# An antibody Fv against a Flavobacteriaceae GNAT acetyltransferase

The target was an acetyltransferase (GNAT) family protein from Flavobacteriaceae.

Target sequence: MTTTTINQFAIKGLGLRSMDKLIHFVKQLNPNKTEELLRNRLSQMLGFDNYQCFGFYKEDKLIGMIGCWTFIKIYSGKQLAIDNVIIDAHLQSKGYGTQLLNLIETWAKNNKYESIELDAYLANNRAHKFYFGRGHKILGFHMYKKLQ

Starting Fv, with heavy (HC) and light (LC) chains each numbered sequentially: VH: EVKLHQSGAELVNPGASVKISCKAPGYFFTSLVIEWVKQRPGHGLEWIGEILALNGTTNYNEKFKDKATFTADTSSNTAYMQLSSLTSDDSAVYYCAKITRGYWGQGTTVTVSS VL: DIELTQSPSSMYASLGERVTITCKASQDVYRLLNWFQQKPGKSPKTLIYHASNLADGVPSRFSGSGSGQDYSLIISSLEFEDMGIYYCLQLYSVPSTFGGGTKLELK

All structures and effects on binding described here were computed predictions, and none was measured.

## CDR-H2 and CDR-L3

The first design, HC Asn55Gln, scored about level with the starting Fv. In CDR-H2, Asn55 had rested against target Thr2, whereas the longer glutamine reached the target's strand residues Gly13, Gln52 and Phe54. HC Thr57 gained a hydrogen bond to the backbone of target Gly13, but HC Leu54 lost target Phe54, and LC Leu91 lost its backbone hydrogen bond to target Arg17. Gains and losses appeared to cancel, and the starting Fv remained the working design.

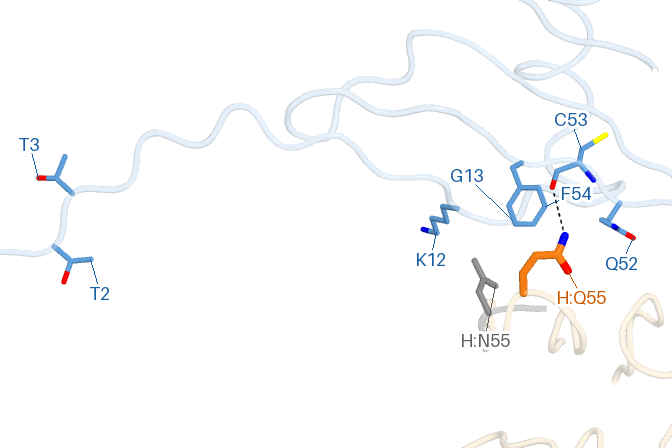
HC Asn55Gln near target Thr2, Gly13, Gln52 and Phe54, with the old side chain in gray, the new one in orange and target residues in blue. Here and below, any dashes link polar atoms that lie close in one sampled model; the text counts only contacts that most of the models share.

LC Val94Phe scored far below the working design. Val94, in CDR-L3, had lain against target Arg17, which also formed salt bridges with HC Glu35 and Glu50 and a hydrogen bond with LC Ser96. The variant could not be placed reliably on the target, so its contacts were unknown. A phenyl ring may have been too large for such a closely surrounded site.

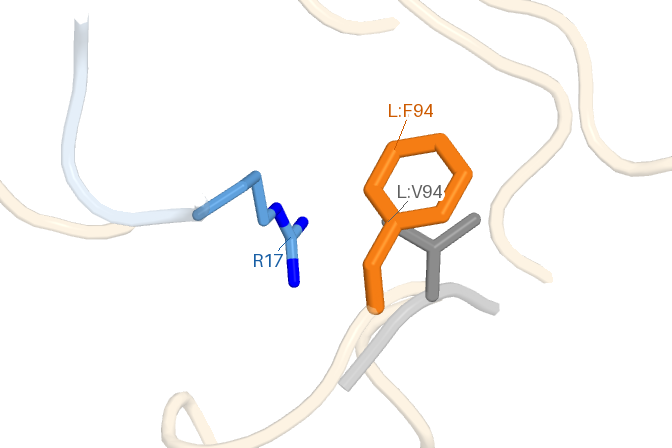
LC Val94Phe beside target Arg17, with the variant superimposed on the earlier design's pose.

## Around target Leu16, Arg17 and Asp49

HC Gly56Ala + HC Lys98Arg + HC Thr100Asp + LC Val94Ala also scored far below the working design. In CDR-H3, Lys98 had formed a salt bridge with target Asp49, and Thr100 had touched target Leu16. Gly56 had no persistent partner. Arginine preserved the positive charge, but aspartate brought a charge to a hydrophobic contact, and alanine offered target Arg17 less surface than valine. No dependable binding arrangement emerged, and the loss could not be assigned to any one edit.

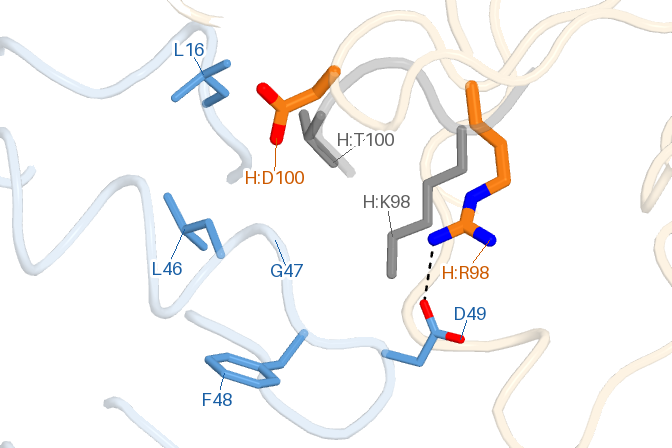
HC Lys98Arg and HC Thr100Asp with target Leu16, Gly47, Phe48 and Asp49.

The combination HC Phe28Ser + HC Leu52Ile + HC Lys98Tyr + LC His50Phe scored below the working design. HC Phe28 had covered target Asp49, Asn50 and Thr70, HC Leu52 had met target Leu14, and LC His50 had leaned on target Ser43. The variant's position on the target was uncertain. Removing both the aromatic ring and the positive charge beside Asp49 was a plausible cause, although neither change was isolated.

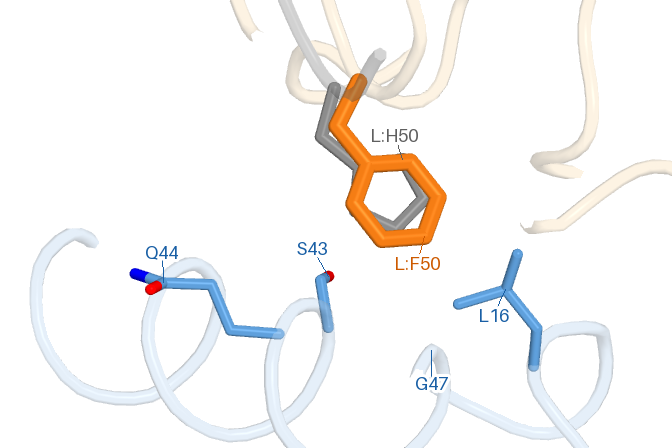
LC His50Phe with target Leu16, Ser43, Gln44 and Gly47.

With LC Leu91Trp, the Fv scored far below the working design. Leu91, in CDR-L3, had hydrogen-bonded to target Arg17 through its backbone. Tryptophan could in principle have done the same, yet the prediction gave no trustworthy complex. Its bulky indole may have displaced the loop or crowded target Leu16 and Arg17.

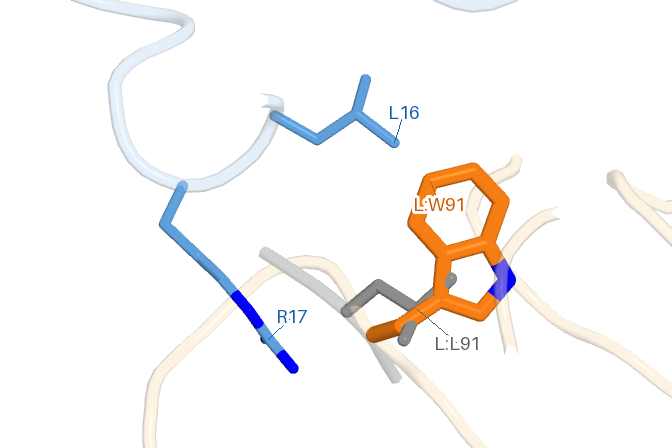
LC Leu91Trp beside target Leu16 and Arg17.

HC Leu54Phe + HC Asn55Glu + LC Tyr30Gln + LC Leu32Arg likewise scored far below the working design. HC Leu54 had nestled among target Gly13, Gln52, Phe54 and Trp107, with HC Asn55 at target Thr2. In CDR-L1, Tyr30 had contacted target Arg39, and Leu32 had met target Leu16. The variant found no convincing orientation. A rigid ring in the CDR-H2 contact, a lost ring beside Arg39 or a charge against Leu16 could each have contributed. The starting Fv was still the working design.

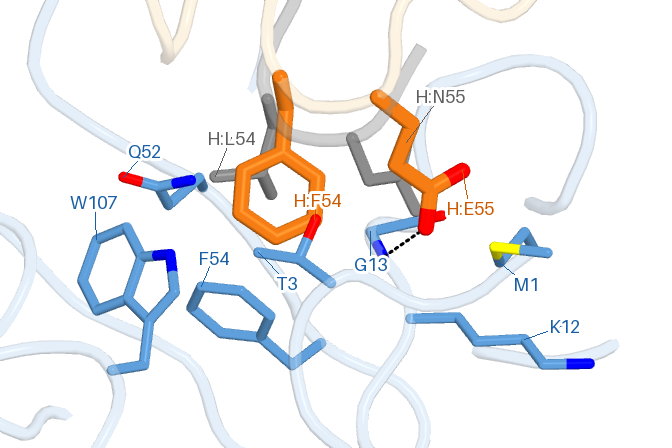
HC Leu54Phe and HC Asn55Glu near target Met1, Thr3, Gly13, Gln52, Phe54 and Trp107.

## The surface from target Gly13 to Trp107

HC Leu52Phe scored above the starting Fv and became the working design. Where leucine had touched only target Leu14, phenylalanine extended across Gly13, Leu14 and Gly15. Glycines leave the backbone exposed, and a flat ring probably covered this stretch better than a branched side chain. HC Leu54 also gained a backbone hydrogen bond to target Trp107, and HC Trp47 came against target Arg17. Some contacts were given up, including hydrogen bonds from HC Ser31 to the target Asp49 backbone and from the LC Leu91 backbone to Arg17.

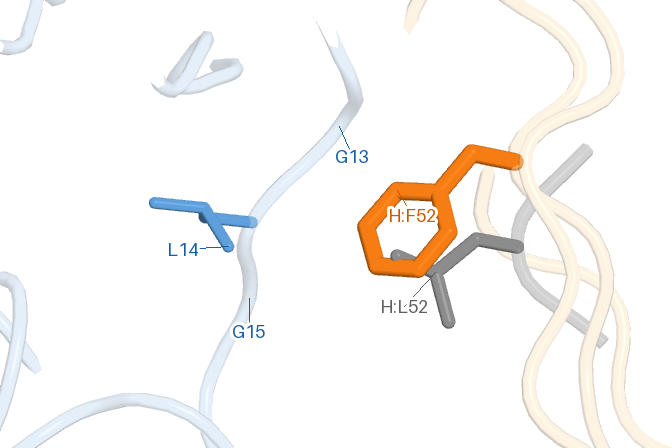
HC Leu52Phe with target Gly13, Leu14 and Gly15.

Adding HC Gly56Asn gave a design that scored above the working design, and the edit was carried forward. Gly56 had only grazed target Met1 and Thr2, and asparagine made no lasting contact with the target, so the contacts did not explain the gain. Asparagine tolerates many of the turn conformations that glycine adopts and might have steadied CDR-H2.

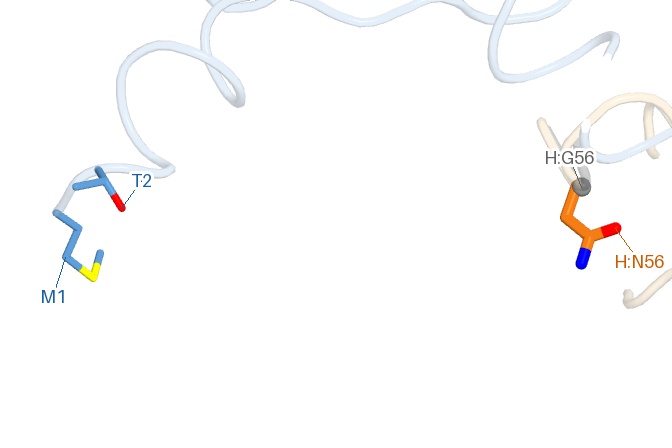
HC Gly56Asn near target Met1 and Thr2.

HC Thr30Leu + HC Leu54Met + HC Ile99Met + LC Leu33Val scored above the working design and replaced it. HC Leu30 kept the threonine's contacts with the target's helical Trp107 and Asn111 but gave up a hydrogen bond to target Tyr113. HC Met54 retained target Gly13, Phe54 and Trp107, including the backbone hydrogen bond, while losing Gln52. HC Met99 brushed target Arg17, where isoleucine had made no regular contact, and LC position 33 had no steady partner before or after.

Elsewhere, HC Leu32 lost target Asp49, and HC Lys98 lost a hydrogen bond to the backbone of target Phe48. A better hydrophobic fit around Trp107 might have outweighed these losses, but the gain could be credited only to the four edits together.

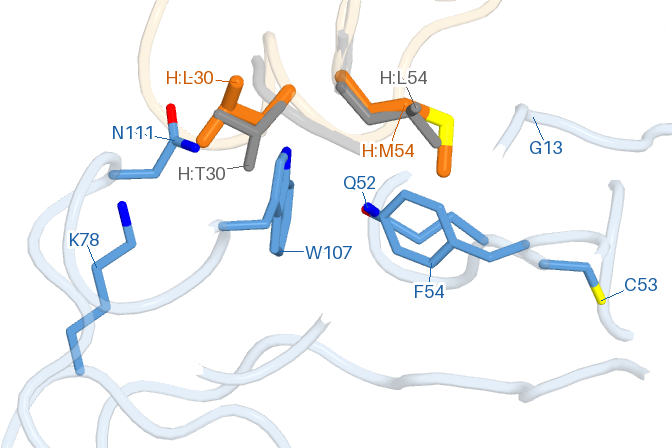
HC Leu54Met and HC Thr30Leu with target Gly13, Gln52, Phe54, Trp107 and Asn111.

## The CDR1 loops and neighbouring contacts

LC Val29Ile scored on a par with the working design and was not retained. Neither side chain engaged the target consistently from this CDR-L1 position, so a small, conservative enlargement presumably had little to act on.

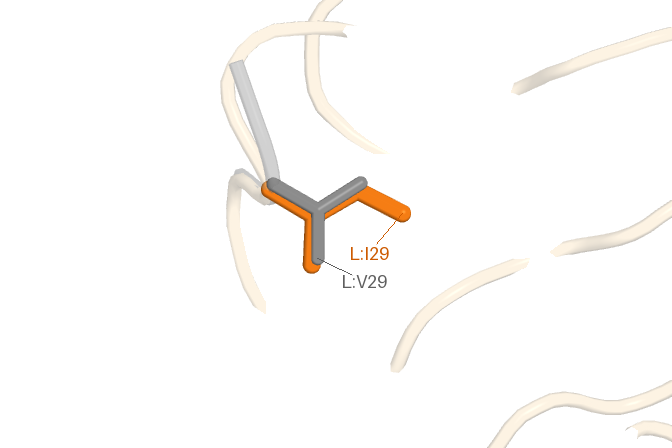
LC Val29Ile, with no target residue close enough to be drawn.

The design carrying HC Asn55Asp + HC Thr100Ala + LC Tyr30Phe + LC Ser96Tyr scored far below the working design. HC Asn55 had by then been hydrogen-bonded to the backbone of target Ile11, a bond that aspartate could not keep if the side-chain amide was the donor. Alanine offered target Leu16 less surface, and phenylalanine removed a hydroxyl near target Arg39. Tyrosine put a large ring where LC Ser96 had hydrogen-bonded to target Arg17. Crowding there would fit the earlier CDR-L3 results, but with no reliable model of the complex and several simultaneous edits, the cause remained open.

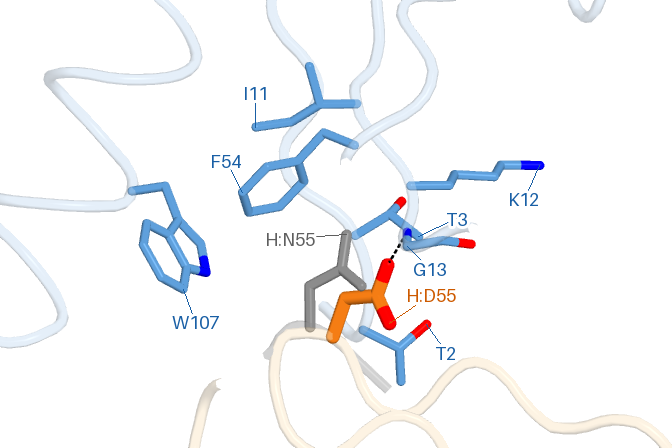
HC Asn55Asp near target Thr2, Ile11, Gly13, Phe54 and Trp107.

For HC Phe28Tyr, the design scored much the same as the working design, which stayed unchanged. Tyrosine preserved the ring's contacts with target Asp49 and Asn50 and also reached Thr70, while HC Leu32 regained Asp49. These additions brought no clear predicted benefit, suggesting that either aromatic residue suited this CDR-H1 position.

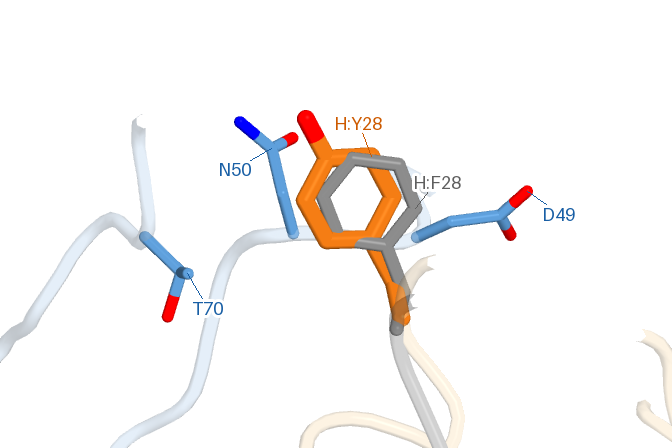
HC Phe28Tyr with target Asp49, Asn50 and Thr70.

HC Ser31Ala + HC Lys98Ser + LC Leu91Ile + LC Ser96Asp scored far below the working design. HC Ser31 had touched target Asn50 and hydrogen-bonded to target Gln52, and LC Leu91 had rested on target Leu16. The edits removed the hydroxyl at HC 31 and the charge that paired HC 98 with target Asp49. Aspartate at LC 96 might seem a good partner for target Arg17, but two HC glutamates already served that residue, and another acid could have repelled them. The variant's placement was too uncertain to distinguish these possibilities.

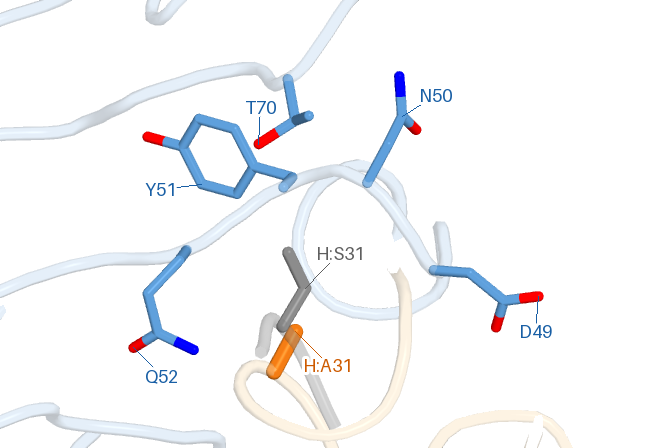
HC Ser31Ala with target Asp49, Asn50, Tyr51, Gln52 and Thr70.

HC Phe52Leu, which restored the original residue, scored far below the working design. Leucine touched only target Gly13, leaving Leu14 and Gly15 uncovered. HC Leu30 also lost target Trp107, and HC Ser31 lost target Asn50 and Gln52. The earlier hydrogen bonds from HC Ser31 to the Asp49 backbone and from LC Leu91 to Arg17 returned, but did not compensate. The ring therefore appeared both to cover its own patch and to help position CDR-H1, and it was kept.

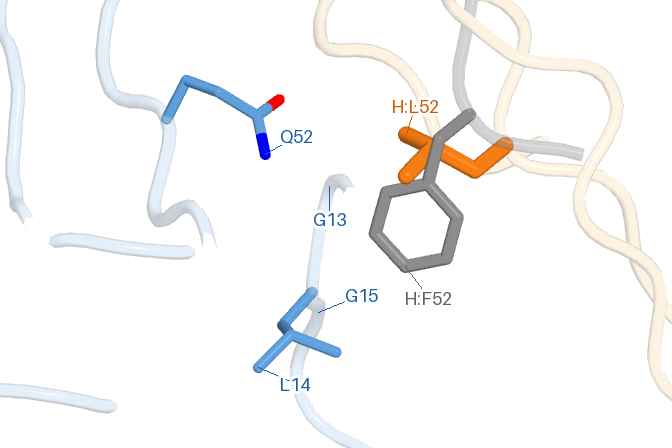
HC Phe52Leu with target Gly13, Leu14, Gly15 and Gln52.

## The interface as a whole

The best design was HC Thr30Leu + HC Leu52Phe + HC Leu54Met + HC Gly56Asn + HC Ile99Met + LC Leu33Val. It scored far above the starting Fv, and its interface was predicted with confidence.

Its sequence was: VH: EVKLHQSGAELVNPGASVKISCKAPGYFFLSLVIEWVKQRPGHGLEWIGEIFAMNNTTNYNEKFKDKATFTADTSSNTAYMQLSSLTSDDSAVYYCAKMTRGYWGQGTTVTVSS VL: DIELTQSPSSMYASLGERVTITCKASQDVYRLVNWFQQKPGKSPKTLIYHASNLADGVPSRFSGSGSGQDYSLIISSLEFEDMGIYYCLQLYSVPSTFGGGTKLELK

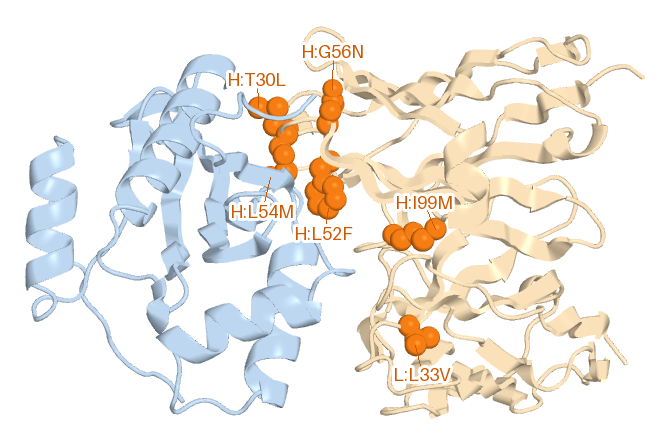
The whole final complex, with the target in pale blue, the binder in pale orange and side chains that differ from the start as orange spheres.

The predictions most clearly favored an aromatic ring at HC 52, lying across target Gly13 to Gly15, since exchanges in both directions supported phenylalanine over leucine. They also favored asparagine over glycine at HC 56, without an evident contact. Aliphatic side chains at HC 30 and 54 suited the surface around target Trp107, although that evidence came from a combined design. Either phenylalanine or tyrosine served at HC 28.

The favored models held target Arg17 between HC Glu35 and Glu50, supported by HC Trp47 and compact LC Val94 and Ser96. They paired HC Lys98 with target Asp49, covered target Leu16 with uncharged HC Thr100 and LC Leu91, and kept hydrogen bonds from HC Ser31, HC Asn55 and LC Tyr92 to target Gln52, Ile11 and Asp20, respectively. The predictions argued most directly against leucine at HC 52 and bulky aromatics at LC 91 or 94. More tentatively, because the edits came in groups, they disfavored replacing HC Lys98, placing charges against target Leu16, or putting a large or acidic side chain at LC 96.